Target, a SnoaL-like domain protein from Gimesia aquarii: MTNRDLTLCFIERFCAGDVEGLVSILAENLQFRGPFHQFESREGYLTCLRHDPPVPSQFQVVSITESEDQVAVFFEYQKSNESVLIAQLFKCFDNQITEILLVFDGRGFVPD

Starting design, an 84-residue minibinder: QAREFTDEELRARAERLIDYYLDLAAAGEKVGANGSPLDLADMSDEAADELIDLVVYHMFLSLPNSKQRRRLRAIAREVIRERQ

The predicted pose of the binder on its target:
């Protein structure tokens, strides 16, 4: 499986709400960093995600760029009457994702 | 597509997520954008707001609109006050 395919598999399973389907494609020592969370293991990331698994939703890849062991993806996640643009940088090794950096526009969160 | 949650559903999620983040903080894990201490027995208004922000952020993709985010925020604040 290419690094590009592995990354798309992650996004597909995430957007399908298939949290358990992520286990095989995430390295046990996954390093995750996002706006509010930092995890140093797959278990930490998946435990967090299991507390509110993603609702199955459509997505559309805007751009995907691969260089060396990294894949950068911009995709739109469909949410009710709007979409959310999400950017993720993945590092891959040995058919598993070893690092995730998550960035997204949180302005819809800020308000009240 | 995300659907609207009932108040009962939002409260159940808020209670579970509040417990989760308090457990993470008690275990020494770093949580929240600003790293405020999360201890119900000694919680400042700022720490309570950060905990509420964590709950709402956790459900950001699940919640369909800002009305639902505001409702969850209000419910999470009630849960925190009741537990103090």
């Amino acid at each position: 499986m290419t690094n590009r395919d592995l990354t798309l598999c992650f996004i597909e399973r995430f957007c399908a709400g298939d949290v358990e389907g992520l286990v095989s494609i995430l390295a046990e020592n996954l390093q995750f960093r996002g706006p509010f969370h930092q995890f140093e293991s797959r278990e930490g990331y998946l435990t967090c995600l299991r507390h509110d698994p993603p609702v199955p939703s459509q997505f559309q890849v805007v751009s995907i760029t691969e260089s060396e062991d990294q894949v950068a993806v911009f995709f739109e996640y469909q949410k009710s009457n709007e979409s959310v643009l999400i950017a993720q940088l993945f590092k891959c090794f040995d058919n598993q994702i070893t690092e995730i950096l998550l960035v997204f526009d949180g302005r819809g969160f800020v308000p009240d | 597509q995300a659907r609207e949650f009932t108040d009962e559903e939002l409260r159940a999620r808020a209670e579970r997520l509040i417990d989760y983040y308090l457990d993470l903080a008690a275990a020494g894990e770093k949580v929240g954008a600003n790293g405020s201490p999360l201890d119900l027995a000694d919680m400042s208004d700022e720490a309570a707001d950060e905990l509420i922000d964590l709950v709402v952020y956790h459900m950001f993709l699940s919640l369909p609109n800002s009305k639902q985010r505001r409702r969850l925020r209000a419910i999470a604040r009630e849960v925190i006050r009741e537990r103090q």

The site combined a target helix bearing C48 and H51, the loop from D52 onward, strand residues including Y77, K79 and V84, and an aromatic patch formed by F36, F104 and F109. In the starting design, binder helix 1 lay against target H51, helix 2 ran between D52 and the aromatic patch, and helix 3 reached G108 and D112.

All structures were computed, and every statement about binding is a prediction from the modeled interface, not a measurement. Each candidate was compared with its parent, the best design up to that point.

## Candidate 1: R13W+L17R

With R13W+L17R swapped in, the design ended up a weaker predicted binder. In the parent's helix 1, R13 formed a salt bridge with target D52 and L17 rested against target H51. The variant could not be placed reliably on the target. Losing the charge pair or putting a charge at a nonpolar contact could each have been responsible.

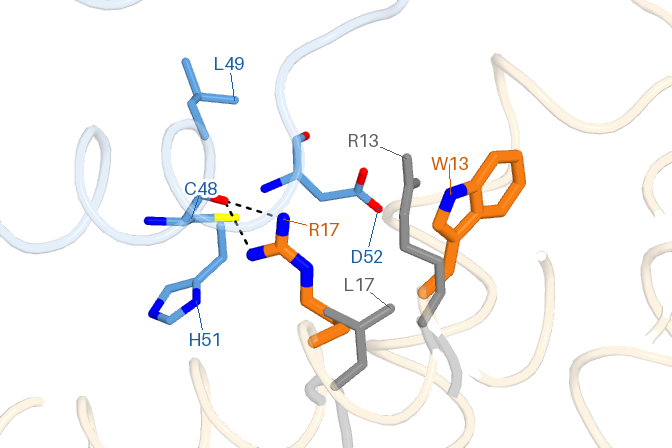
R13W+L17R near target C48, L49, H51 and D52, with old side chains in gray, new ones in orange and target residues in blue. These views use one predicted model apiece and draw its polar contacts as dashes; only those that persist from model to model count as bonds in the text.

## Candidate 2: L17Y

Of the parent and the L17Y variant, the better predicted binder was the parent. Tyrosine replaced the leucine touching target H51, and the model no longer settled on a convincing complex. A large, rigid ring may have been hard to accommodate there.

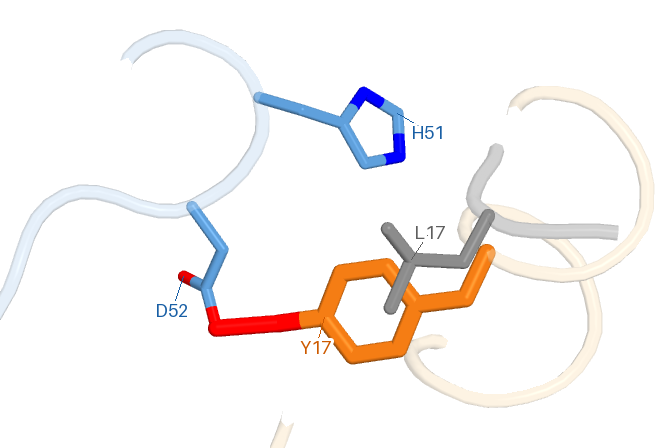
L17Y beside target H51 and D52.

## Candidate 3: L61M

After L61M, predicted binding moved neither up nor down appreciably, and the parent was kept. L61, in helix 2, lay against target F14 and Y77. Methionine retained only Y77, while binder R73 gained a hydrogen bond to the backbone of target F109. Another nonpolar side chain of similar size seemed acceptable here.

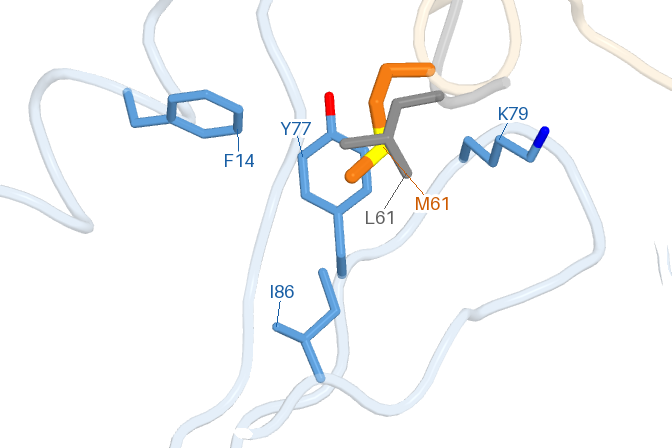
L61M with target F14, Y77, K79 and I86.

## Candidate 4: L17I

Once L17I was made, the modeled interaction was undermined. No dependable pose emerged to show what became of the contact with target H51. Isoleucine is as large and nonpolar as leucine but branches closer to the backbone. Together with the tyrosine result, this suggested that position 17 depended on shape as well as hydrophobicity.

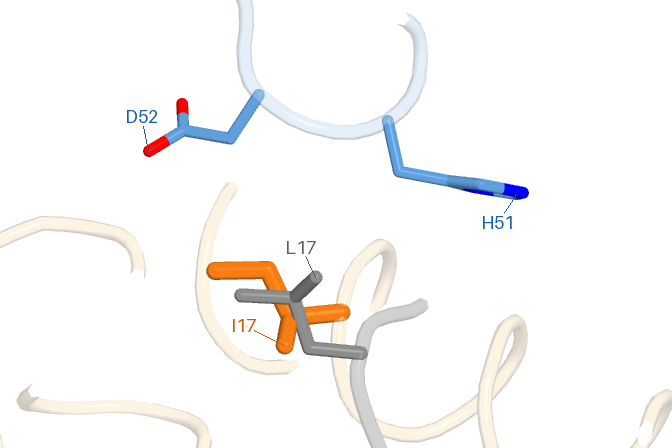
L17I next to target H51 and D52.

## Candidate 5: S62N

Swapping in S62N gave a stronger predicted binder. S62, in helix 2, hydrogen-bonded to target D52. Asparagine kept that bond, added hydrogen bonds to the backbone of target P53 and V55, and nestled against P54 and V55. Binder L61 also gained contact with target I86.

An amide reaches farther than a serine hydroxyl and can both donate and accept hydrogen bonds, which probably suited the exposed backbone of this proline-rich loop. The variant became the parent.

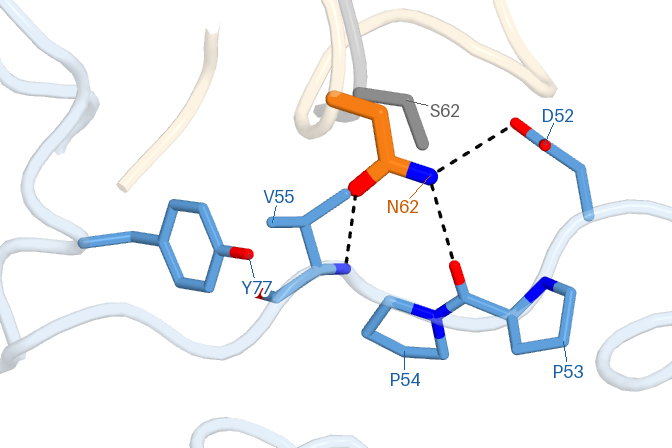
S62N with target D52, P53, P54, V55 and Y77.

## Candidate 6: Y20Q+N65K

Between the parent and Y20Q+N65K, the prediction favored the parent by a wide margin. Y20, in helix 1, had covered target C48 and H51, whereas the loop residue N65 had no consistent partner. The variant's placement was uncertain. Loss of the aromatic ring was the likelier cause, although the pairing left a role for K65 open.

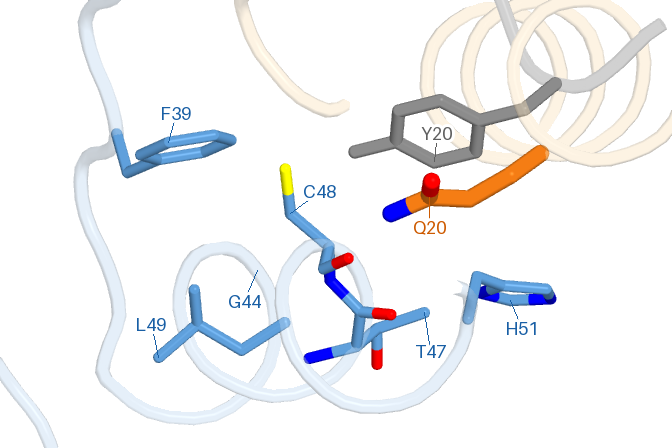
Y20Q among target F39, G44, T47, C48, L49 and H51.

## Candidate 7: F60T

Per the model, binding moved downward after F60T. In the parent, the F60 ring in helix 2 sat against target V84, G108 and F109, and its backbone hydrogen-bonded to target K79. The variant yielded no trustworthy pose. Threonine could in principle make the same backbone bond, so the missing nonpolar bulk was the more plausible explanation.

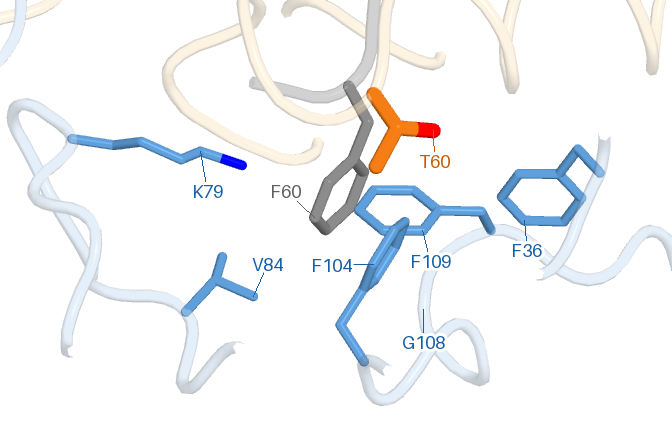
F60T with target F36, K79, V84, F104, G108 and F109.

## Candidate 8: G32I+N34S

Once G32I+N34S was in place, the predicted interaction was strengthened. Both positions lay in a binder loop, where G32 had only grazed target F36 and N34 had no lasting contact. Neither new residue engaged the target steadily, and binder R16 and Y21 lost their packing against target H51 and H37, respectively.

The contacts did not explain the gain. A change in the loop's conformation was possible, but neither mutation could be credited alone. Both were carried forward with S62N.

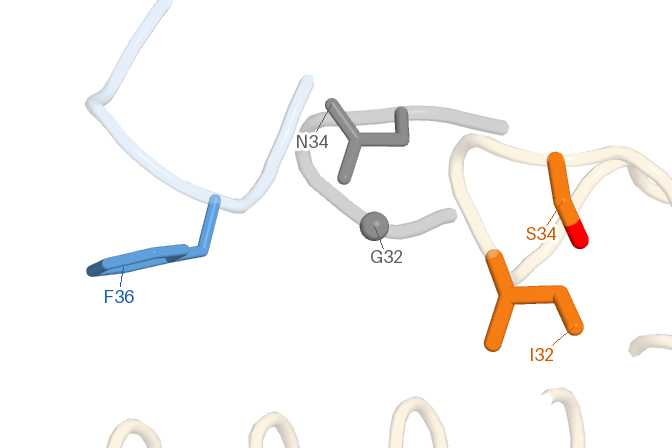
G32I+N34S near target F36.

## Candidate 9: Y57K

Y57K produced a much stronger predicted binder. Lysine lay against target F36 and F109, as the tyrosine in helix 2 had, but the neighboring contacts shifted. Binder F60 gained target F36 and G106 while leaving V84, and binder L61 exchanged target F14 for F104.

Lysine's slim hydrocarbon stem can lie along aromatic rings while its charged tip stays in water or interacts with a ring face. Replacing the bulky tyrosine this way may have let helix 2 seat better. The mutation joined the parent.

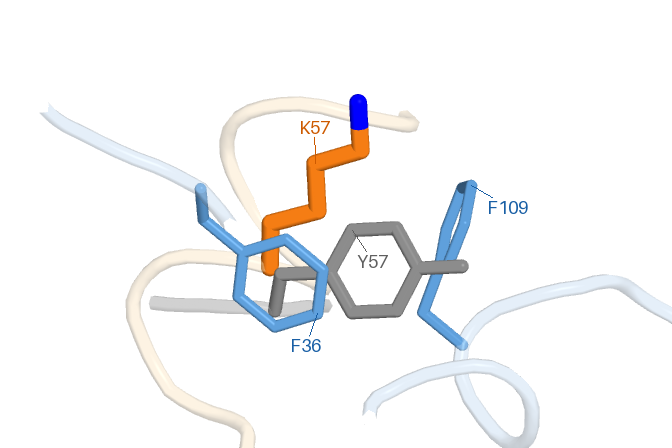
Y57K with target F36 and F109.

## Candidate 10: Y20H

Of the parent and Y20H, the parent was predicted to bind far better. Histidine stayed against target H51 and even hydrogen-bonded to it, but gave up the tyrosine's contact with target C48. Broad coverage by the larger ring apparently mattered more than an added polar bond, a reading that also fitted the earlier variant containing Y20Q.

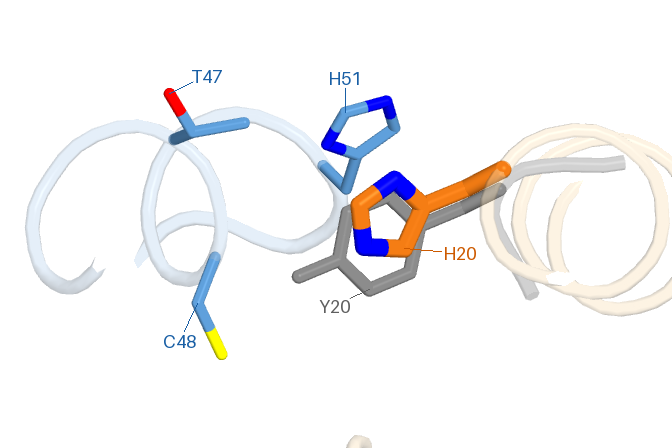
Y20H with target T47, C48 and H51.

## Candidate 11: V56I

Computed binding declined after V56I. Valine and isoleucine both touched target F109 from helix 2, so the contacts offered no clear reason. The extra carbon found no new partner and may have crowded an already snug fit.

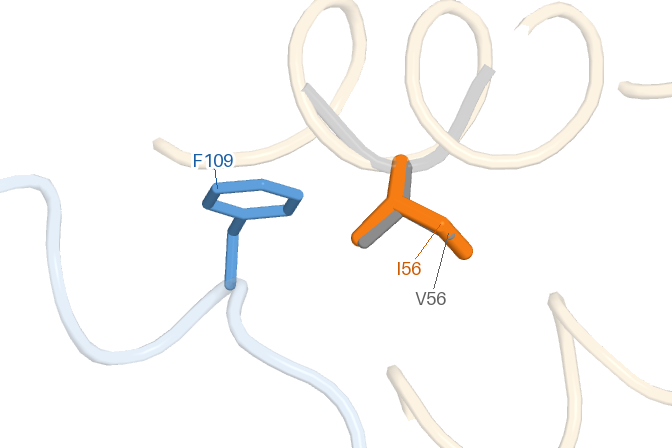
V56I beside target F109.

## Candidate 12: K57M

With K57M, the modeled interaction was severely undermined. Methionine met target F36 and F109 just as lysine did. Since both side chains are long and flexible, the difference pointed to lysine's charged tip, though no salt bridge or hydrogen bond appeared to confirm that.

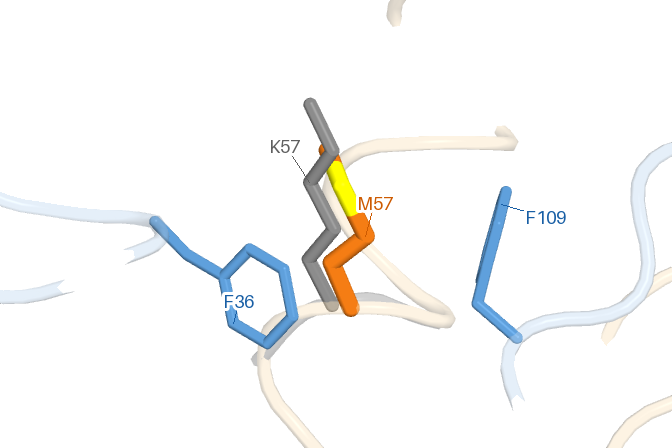
K57M with target F36 and F109.

## Candidate 13: F5M+L61A

Swapping in F5M+L61A left a much weaker predicted binder. F5, in the binder's N-terminal loop, only brushed target V55, but L61 by now sat among target Y77, V84, I86 and F104. The model found no convincing arrangement for the variant. Alanine probably left that hydrophobic pocket underfilled, unlike the similarly sized methionine tolerated earlier, although F5M may have contributed.

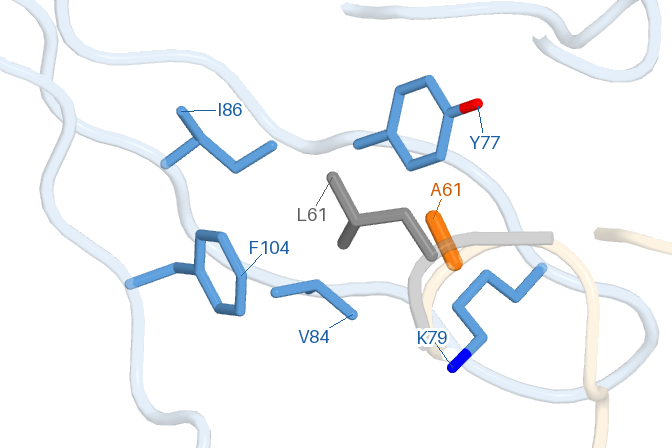
L61A with target Y77, K79, V84, I86 and F104, the variant overlaid on the parent's pose.

## Candidate 14: R73K

Given the parent and the R73K variant, the model preferred the parent. From helix 3, R73 hydrogen-bonded to the backbone of target F109 and leaned on P111. Lysine lost that bond and only skimmed P111 and D112, while binder R69 stopped packing against target G108. Positive charge alone seemed insufficient without arginine's reach and its flat, hydrogen-bonding guanidinium group.

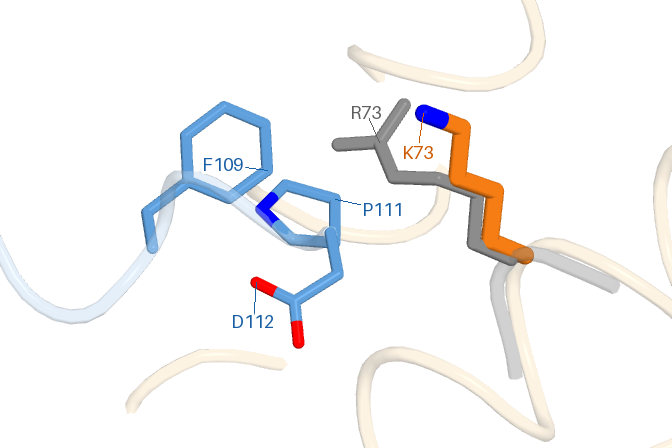
R73K with target F109, P111 and D112.

## Candidate 15: N62K+P64W

Predicted binding fell sharply after N62K+P64W. N62 had hydrogen-bonded to the side chain of target D52 and the backbone of D52, P53 and V55. Lysine replaced this network with a salt bridge to D52 and packing against D52 and P54. In the adjoining binder loop, P64 had lightly touched target K79, S80 and E82, whereas tryptophan settled on S80.

Helix 1 contacts also rearranged, with binder L17 moving from target H51 to D52, and binder H58 lost its bond to the backbone of target C48. The salt bridge was probably a poor trade for asparagine's network, but replacing the rigid proline could also have disturbed the fit.

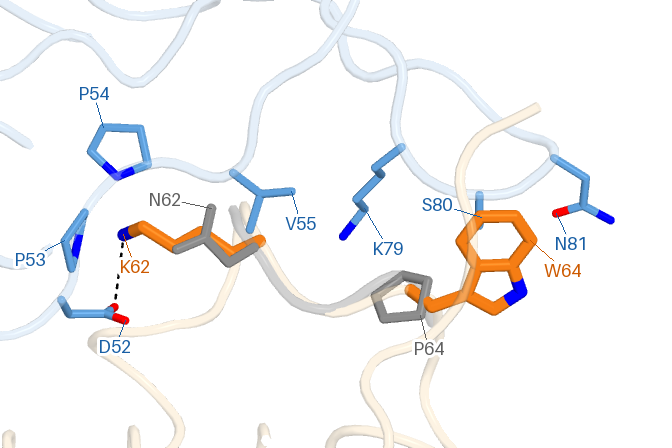
N62K+P64W along target D52 to V55 and K79 to N81.

## Candidate 16: R69N

Once R69N was made, the predicted interaction weakened. R69, in helix 3, both rested on target G108 and hydrogen-bonded to its backbone, despite lying near the like-charged target K79. Asparagine removed that charge pairing and kept the bond but lost the packing, and binder R16 lost its bond to the backbone of target H51. Arginine's longer contact surface seemed to outweigh any repulsion.

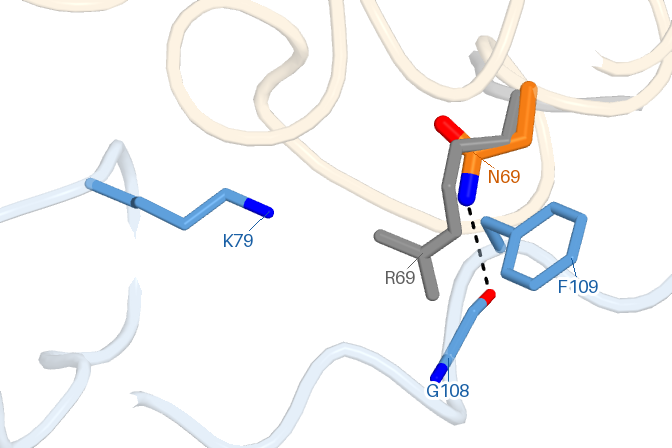
R69N with target K79, G108 and F109.

## Candidate 17: K57A

With K57A swapped in, the design ended up a far weaker predicted binder. Even alanine touched target F36 and F109, so merely contacting those rings could not account for the preference. Of the residues tried at 57, only lysine combined a long stem with a positive charge, which may have been what set it apart.

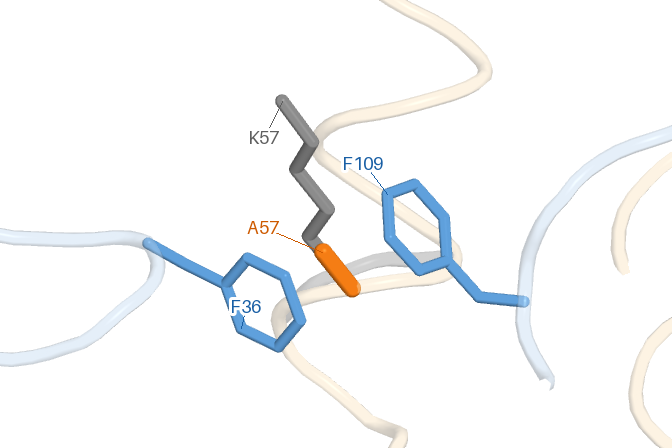
K57A with target F36 and F109.

## Candidate 18: L63F

Of the parent and L63F, the parent was by far the better predicted binder. L63, in the loop after helix 2, made a backbone hydrogen bond to target K79. Phenylalanine lost it and instead lodged among target Y77, K79, V84, I86, F104 and F109, largely the pocket that binder L61 had occupied.

Binder F60 and L61 found new partners, but binder Y20 came off target C48, and binder D53 and K57 came off target F109. The ring appeared to have gained its own contacts by displacing the rest of the interface.

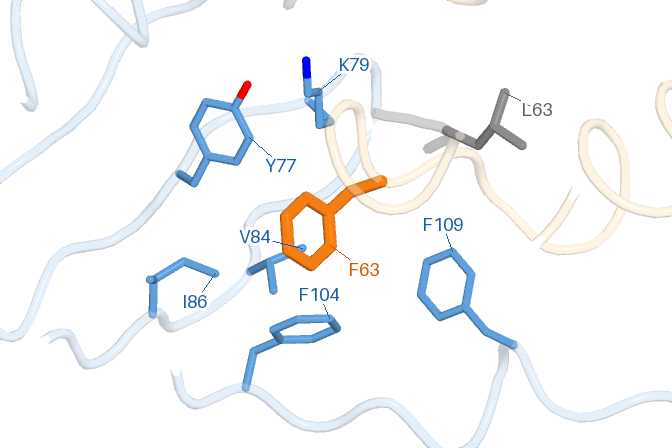
L63F with target Y77, K79, V84, I86, F104 and F109, the parent overlaid on the variant's pose.

## Candidate 19: R69H

Per the model, R69H lowered binding. Like asparagine, histidine kept the hydrogen bond to the backbone of target G108 without packing against that residue. Binder R73 also lost its bond to the backbone of target F109. Both shorter replacements suggested that arginine's length helped to seat helix 3.

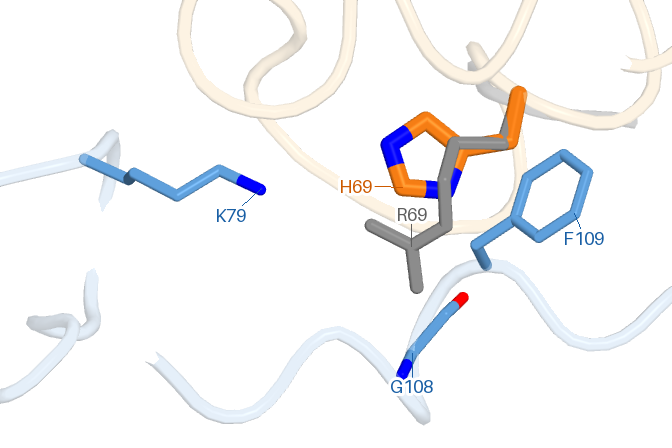
R69H with target K79, G108 and F109.

## Final design

The best design was candidate 9, carrying G32I+N34S+Y57K+S62N. It was predicted to bind far better than the starting design, and its interface was modeled with confidence.

Final sequence: QAREFTDEELRARAERLIDYYLDLAAAGEKVIASGSPLDLADMSDEAADELIDLVVKHMFLNLPNSKQRRRLRAIAREVIRERQ

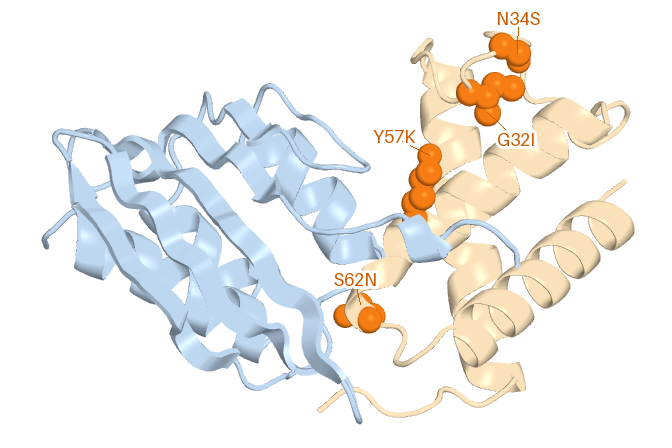
The final complex, with the target in pale blue, the binder in pale orange and side chains that differ from the start as orange spheres.

## What the predictions favored

Binder helix 2 carried the core of the interface. The predictions favored lysine at 57 against target F36 and F109, valine at 56, a large ring at 60 in the aromatic patch, and a leucine-sized nonpolar residue at 61 by target Y77, V84, I86 and F104. At 62 they favored asparagine, whose amide engaged the backbone of the target's D52 to V55 loop.

On the flanks, they favored binder L17 and Y20 over target H51 and C48, and arginines at 69 and 73 against the backbone of target G108 and F109. Binder R13 kept its salt bridge to target D52 but was never tested alone. The binder loop pair I32 and S34 helped without an evident contact.

The changes to avoid were shrinking the side chains that covered the target, adding bulk at 17, 56 or 63, and assuming that similar residues were interchangeable, as L17I, V56I and R73K illustrated. A new hydrogen bond, salt bridge or buried ring did not improve predicted binding when it cost contacts already in place.